Biochemist: The target is an iron transporter from Gammaproteobacteria.

Target sequence: MKYLKLGLLSAFSSLLPTMVSAADVEIGTVEQAGMEIVAVYIQPVTMAPMLPGGSNEADIHLEADIHALKDNQHGFSEGDWVPYLGIAYTINKVGSDWSTTGSFMPMVASDGPHYARNIKLDGAGKYTLRYNISPPPFNGLYRHTDKETGVVDWWQPFDLEWNFTYVGIGKKGGY

Starting minibinder: MIRRLIREIRRELEELREQYPDNEVIRHFLILYGGEDGEYDEDDAGEVEELAEFLADSGDPADRKVAAIILRQLERFR

This is the structural model for those sequences.
């Protein structure tokens, strides 16, 4: 096409500095079960519906950011958020008997949907984080099984584990 | 003032990062304690002291240097 040179492409590059969430602290990333799974946290946020305890009783907003890989076999396109997951977490402080466990809620922020929870930790120190991830049908997602439109069966629940050092809540307010 | 305490710790950690670019504590501190216009209070002084006490016995030499930096800056602050 002769009009191409019109610089359609110029390239609006998003020279936006990818405004990386400068406050994000990545704990780890795994590729498994057709998904990229990122454990990450930021300072606590406020939510609706309001959680008991509010943000002043939390130290982190812990997230499981989970998006389909290119080779996902369950009908998701690369980069799609994977809905209907069940995610339980357990955190233990190394060298202590302190621990906490719970489950993530699905929620949405300006950058899209994710799984997360505000969590109170036990001060600076080293922690072990474990996720248990259950596949979508445990939360009611159906799949086609016919020859023409079906997808493969779901994977079994699995565990992921990481360590991280928590250095303190840091900057408050003003994000 | 606690904001100055945090700023001075950050400045020294930025220099230390050049020697230890992959150290988790340095990276996370610089992310979470994210600048001079943050809201910091006496609880933060206690938190960084607790962090330093944890790091002082670490097997990682970068962690021990972070502990030393924090403790020195706390002495100057107080």
């Amino acid at each position: 096409m002769k009009y191409l040179k019109l610089g359609l492409l110029s390239a609006f590059s998003s020279l936006l500095p990818t405004m990386v969430s400068a406050a994000d602290v990545e704990i780890g990333t795994v590729e498994q079960a057709g998904m990229e799974i990122v454990a990450v946290y930021i300072q606590p946020v406020t939510m609706a519906p309001m959680l008991p305890g509010g943000s002043n009783e939390a130290d982190i907003h812990l997230e499981a950011d989970i998006h389909a890989l290119k080779d996902n076999q369950h009908g998701f396109s690369e980069g799609d958020w994977v809905p209907y997951l069940g995610i339980a977490y357990t955190i233990n402080k190394v060298g202590s008997d302190w621990s906490t466990t719970g489950s993530f809620m699905p929620m949405v922020a300006s950058d899209g949907p994710h799984y997360a929870r505000n969590i109170k930790l036990d001060g600076a120190g080293k922690y072990t984080l474990r996720y248990n991830i259950s596949p979508p049908p445990f939360n009611g997602l159906y799949r086609h099984t016919d020859k023409e439109t079906g997808v493969v069966d779901w994977w079994q629940p699995f565990d992921l584990e990481w360590n991280f050092t928590y250095v303190g809540i840091g900057k408050k307010g003003g994000y | 003032m606690i904001r100055r305490l945090i700023r001075e710790i950050r400045r020294e950690l930025e220099e230390l990062r050049e020697q230890y670019p992959d150290n988790e504590v340095i990276r996370h501190f610089l992310i979470l304690y994210g600048g001079e216009d943050g809201e910091y209070d006496e609880d933060d002084a206690g938190e960084v002291e607790e962090l330093a006490e944890f790091l002082a016995d670490s097997g990682d030499p970068a962690d021990r240097k972070v502990a030393a930096i924090i403790l020195r800056q706390l002495e100057r602050f107080r």

Structural biologist: All structures and binding outcomes here are predictions, with no measurements behind them.

Biochemist: Does I31K push the binder's affinity up or down?

Structural biologist: Sharply down, by prediction. In helix 2, I31 rests against target A23 and V25. Lysine hydrogen-bonds to the target's D24 backbone but leaves V25, while binder L32 loses target Y41 and Q43. The new bond apparently cannot replace that packing.

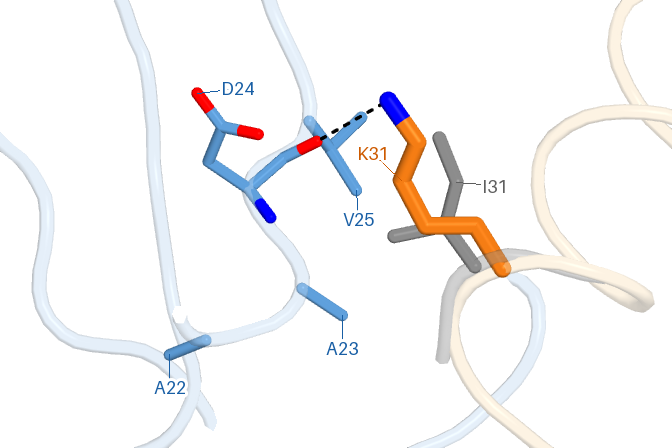
I31K beside target A23, D24 and V25, with the old side chain gray, the new one orange and target residues blue. Throughout, dashed lines are the polar contacts of just the one model drawn; the text goes by what most predictions agree on, which may be fewer bonds.

Biochemist: Would H28Q+F54Q be a gain or a loss for binding?

Structural biologist: A large predicted loss. Q28 keeps histidine's contacts with target V25 and V167 and hydrogen-bonds to Y41. In helix 3, Q54 retains target G125 but loses K126. Removing the aromatic ring may be costly, though the two effects aren't separated.

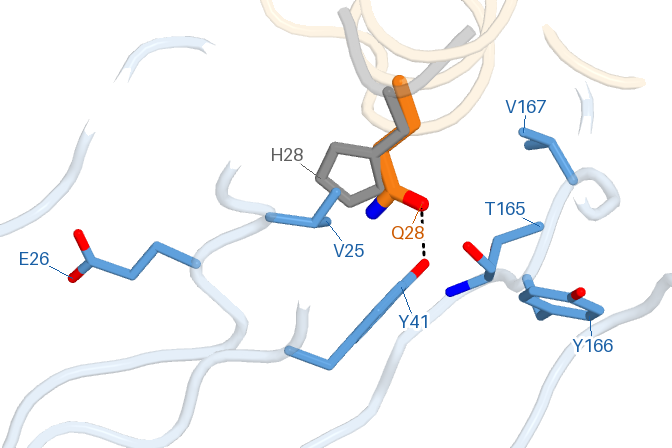
H28Q with target V25, Y41 and V167.

Biochemist: How would you describe the impact of L32K+E47N?

Structural biologist: Strongly negative, the predictions say. Binder L32 normally lies against target V25 and Y41, and binder E47 hydrogen-bonds to the target's I169 backbone. No reliable binding arrangement emerges for this candidate, so a penalty for burying lysine is only a guess.

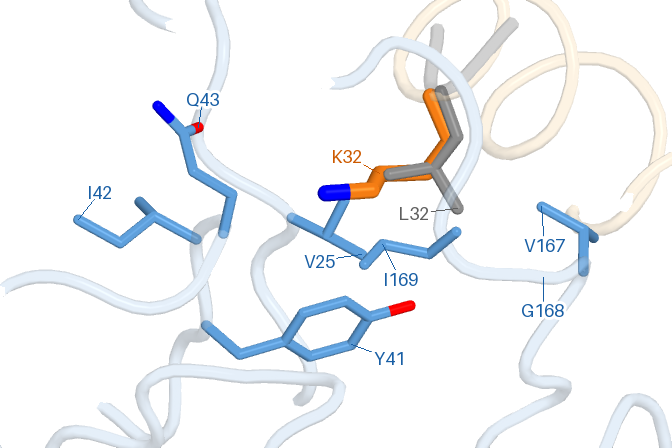
L32K with target V25, Y41 and Q43.

Biochemist: Which way does E24R+I31L move affinity?

Structural biologist: Far down, as modelled. From helix 2, E24 contacts target F164 and hydrogen-bonds to T165, while I31 covers target A23 and V25. Charge reversal or altered branching could disturb these contacts, but the candidate's placement is too uncertain to tell.

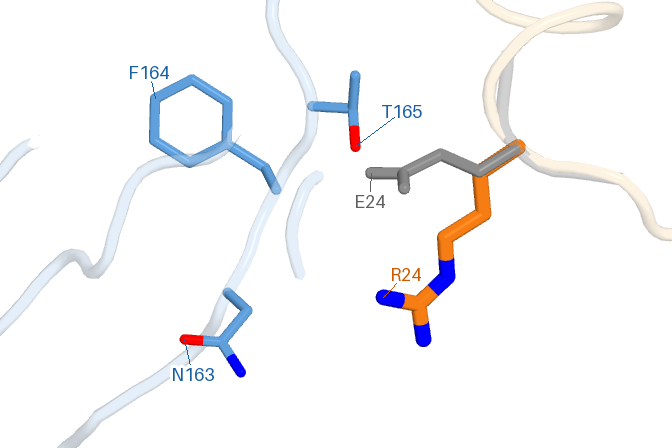
E24R laid onto the earlier design's pose, near target F164 and T165.

Biochemist: Is E24Y alone a gain or a loss?

Structural biologist: A large computed loss, again without a dependable pose. Tyrosine may be too bulky here, or unable to reproduce glutamate's hydrogen bonds to target T165.

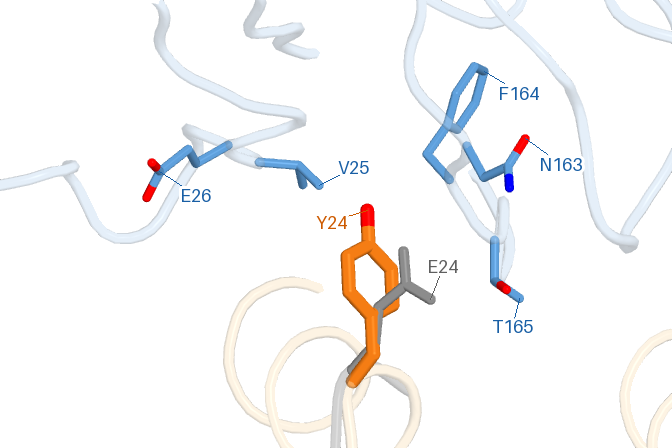
E24Y with target N163, F164 and T165.

Biochemist: What impact do you expect from H28V+E39Q?

Structural biologist: Positive, by prediction, so this becomes the parent sequence. Like histidine, V28 meets target V25 and V167, and it plausibly suits those nonpolar neighbours better. In the binder's loop, Q39 stays against target K172 and adds a backbone-to-backbone hydrogen bond. Either mutation could be responsible.

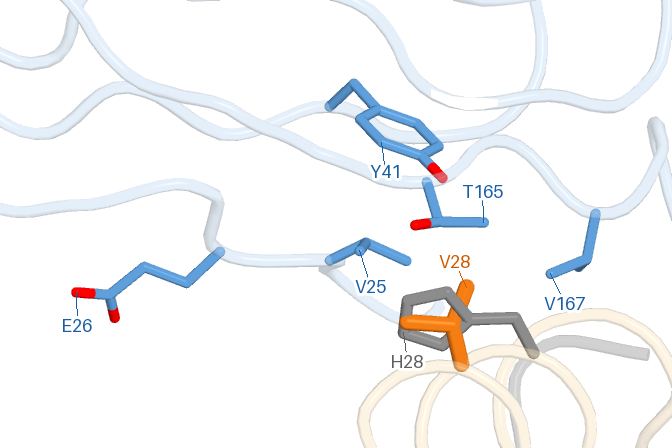
H28V with target V25 and V167.

Biochemist: Does Q39D+D44H push affinity up or down from there?

Structural biologist: Neither direction, it seems from the predictions, so the parent sequence stays. D39 preserves glutamine's contacts with target K172. In helix 3, H44 trades a salt bridge to K172 for packing and a hydrogen bond to the target's G170 backbone. A new bridge between binder D37 and target K171 may compensate.

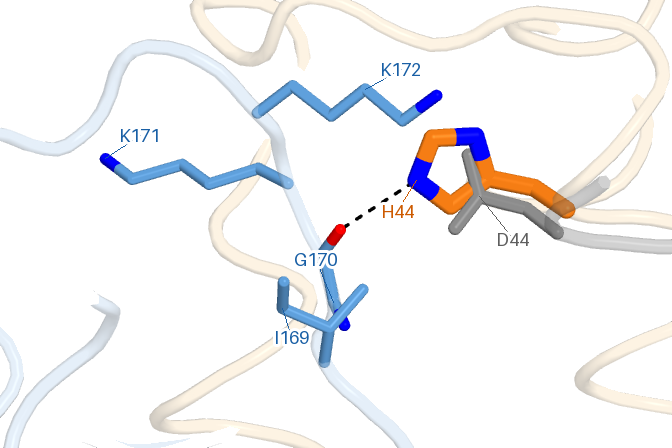
D44H with target G170, K171 and K172.

Biochemist: Would F29Y+I31V be a gain or a loss?

Structural biologist: A predicted loss. Either ring at position 29 only grazes target V167, and V31 still reaches target A23 and V25, so the direct contacts explain little. Binder L32 loses target Y41 and Q43, which may reflect a shift of helix 2.

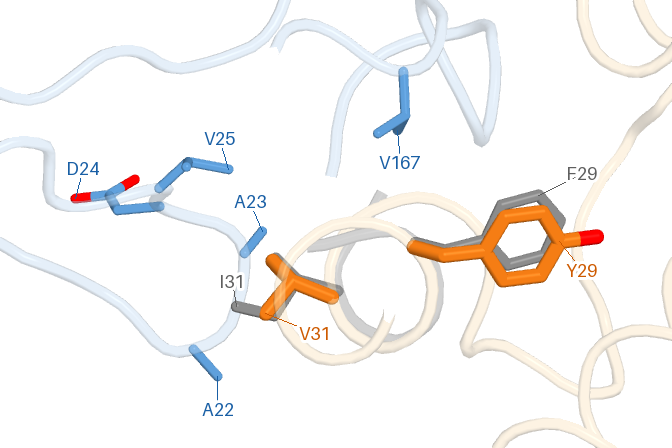
F29Y+I31V with target A23, V25 and V167.

Biochemist: How would you describe the effect of D41Q?

Structural biologist: Negative, as computed. The binder's loop residue D41 forms a salt bridge with target K172, whereas neutral glutamine merely rests against it. Binder E24 also loses target F164 and T165, and new contacts form elsewhere, but the missing charge pair is the simplest explanation.

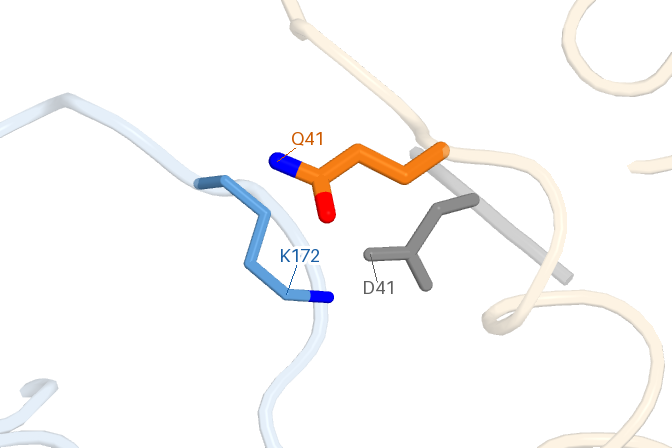
D41Q with target K172.

Biochemist: Where does Y33F+L51E take affinity?

Structural biologist: Steeply down, by prediction. In the parent sequence, Y33 touches target G170, and L51 in helix 3 sits against target A124 and V167. Glutamate probably suits that nonpolar patch poorly, but the tyrosine hydroxyl disappears too, and there is no trustworthy pose to inspect.

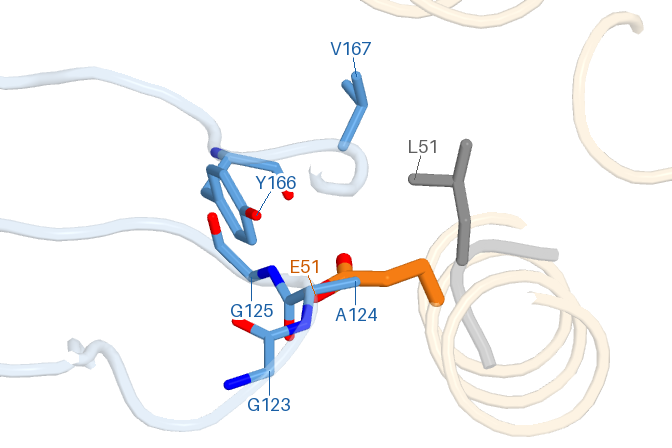
L51E laid onto the earlier design's pose, near target A124 and V167.

Biochemist: Is E47V a gain or a loss for binding?

Structural biologist: A predicted gain, and it joins the parent sequence. This helix 3 position gives up its hydrogen bond to the target's I169 backbone, and valine just brushes target A124, V167 and G168. Elsewhere, binder R27 and Y33 gain hydrogen bonds to the backbones of target E26 and V167, respectively, and binder L32 reaches V167. Binder E24 loses its hold on target F164 and T165, so that hold seems dispensable here. A small, uncharged side chain may let the binder settle differently.

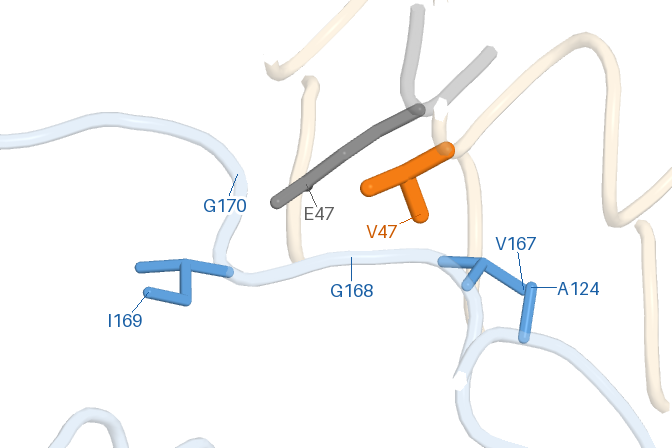
E47V with target A124, V167, G168 and I169.

Biochemist: What is the impact of V47I?

Structural biologist: Strongly negative, as modelled. Isoleucine presses against target G168, which valine only skims. Space may be too tight for an extra carbon, though the contacts don't explain so large a drop.

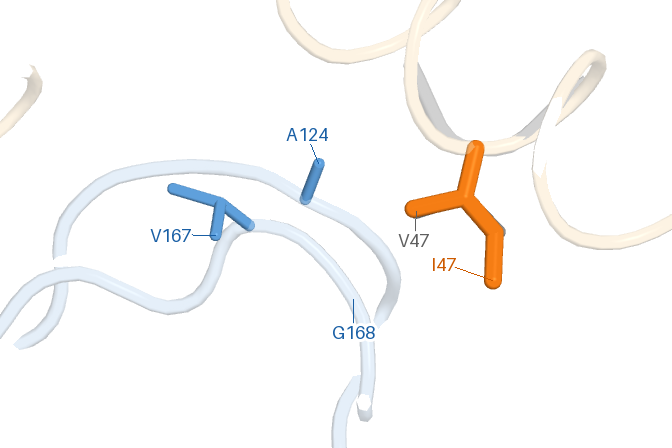
V47I with target A124, V167 and G168.

Biochemist: Does L51T+D63E send affinity up or down?

Structural biologist: Far down, in the predictions. In helix 4, E63 preserves aspartate's salt bridge to target K126. T51 keeps target V167 but loses A124. Binder V28 and L32 also leave V167, and binder E50 loses its hydrogen bond to the A124 backbone. I suspect the smaller, more polar threonine, although it isn't tried alone.

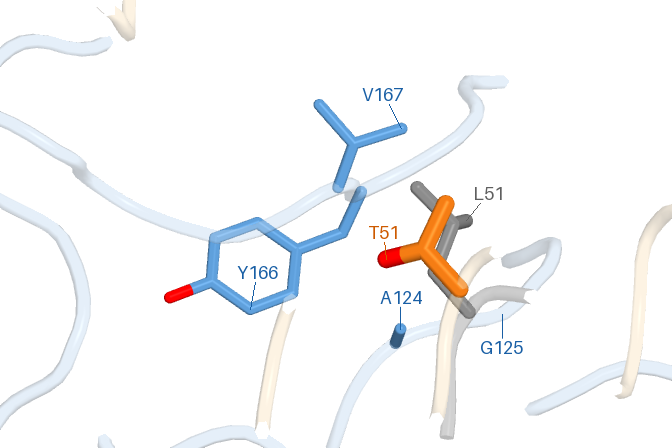
L51T with target A124 and V167.

Biochemist: Would R27P+F54W be a gain or a loss?

Structural biologist: A large expected loss. Proline gives up arginine's hydrogen bond to target E26 and may distort helix 2. Tryptophan keeps target G125 and K126 but loses K93, while binder E50 comes away from target G123 and A124. Either mutation could do the damage.

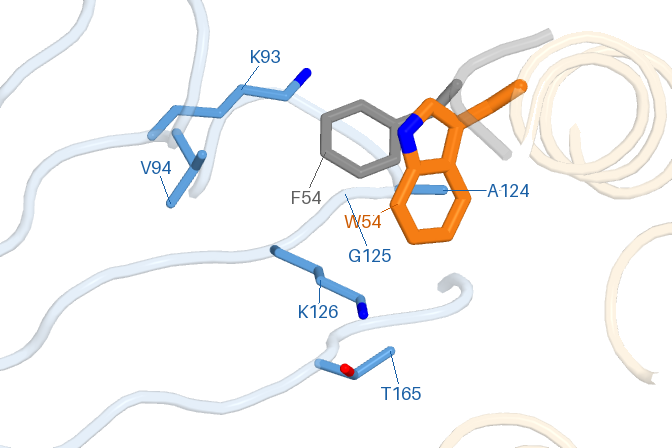
F54W with target K93, G125 and K126.

Biochemist: How would you describe the impact of E24A+Y33F?

Structural biologist: Strongly negative, by prediction, with no reliable placement. In the parent sequence, E24 hardly reaches target F164 and T165, whereas Y33 contacts target V167 and G170 and hydrogen-bonds to the V167 backbone. That makes the missing hydroxyl a suspect, but every candidate replacing E24 also fares badly.

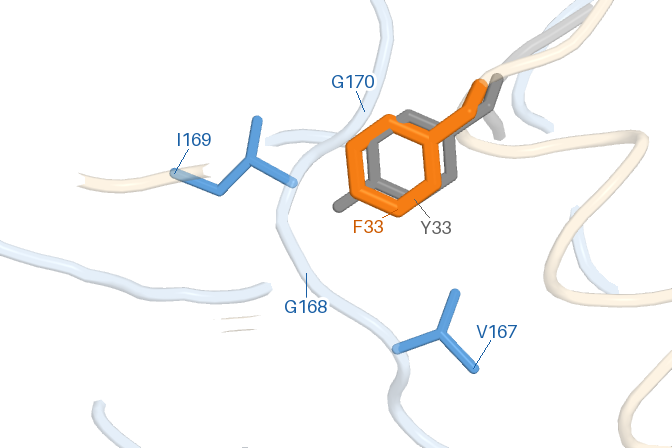
Y33F laid onto the earlier design's pose, near target V167 and G170.

Biochemist: Which design comes out best overall?

Structural biologist: The one carrying H28V+E39Q+E47V, which has a confidently modelled interface and is predicted to bind better than the starting design.

Final sequence: MIRRLIREIRRELEELREQYPDNEVIRVFLILYGGEDGQYDEDDAGVVEELAEFLADSGDPADRKVAAIILRQLERFR

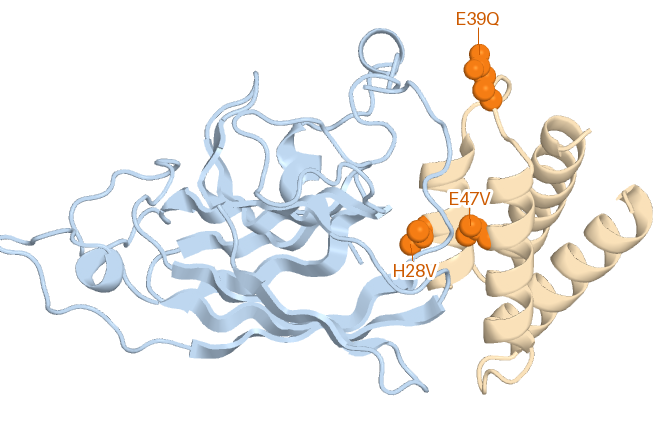
The whole final complex, with the target pale blue, the binder pale orange and the H28V+E39Q+E47V side chains as orange spheres.

Biochemist: What does this target want from a binder?

Structural biologist: The predictions favor a nonpolar core, with binder V28, F29, I31, L32 and L51 covering target A23, V25, A124 and V167. Aromatic residues flank it: binder F54 against target K93, G125 and K126, binder Y33 at target V167 and G170, and binder Y40 at target G170 and K171. At position 47, valine is preferred over both glutamate and isoleucine.

Around the rim, they favor hydrogen bonds from binder R27 and E50 to the target's backbone, and acidic residues near its lysines: binder D41 and D44 near K172, and binder D63 at K126. Of these, D44 appears replaceable in the one combination tried.

They argue against lysine at binder position 31, tyrosine at 24 and glutamine at 41. Less certainly, because those mutations come in pairs, they also discourage polar replacements for L32, L51 or F54, tryptophan at 54, proline at 27, and removing the Y33 hydroxyl.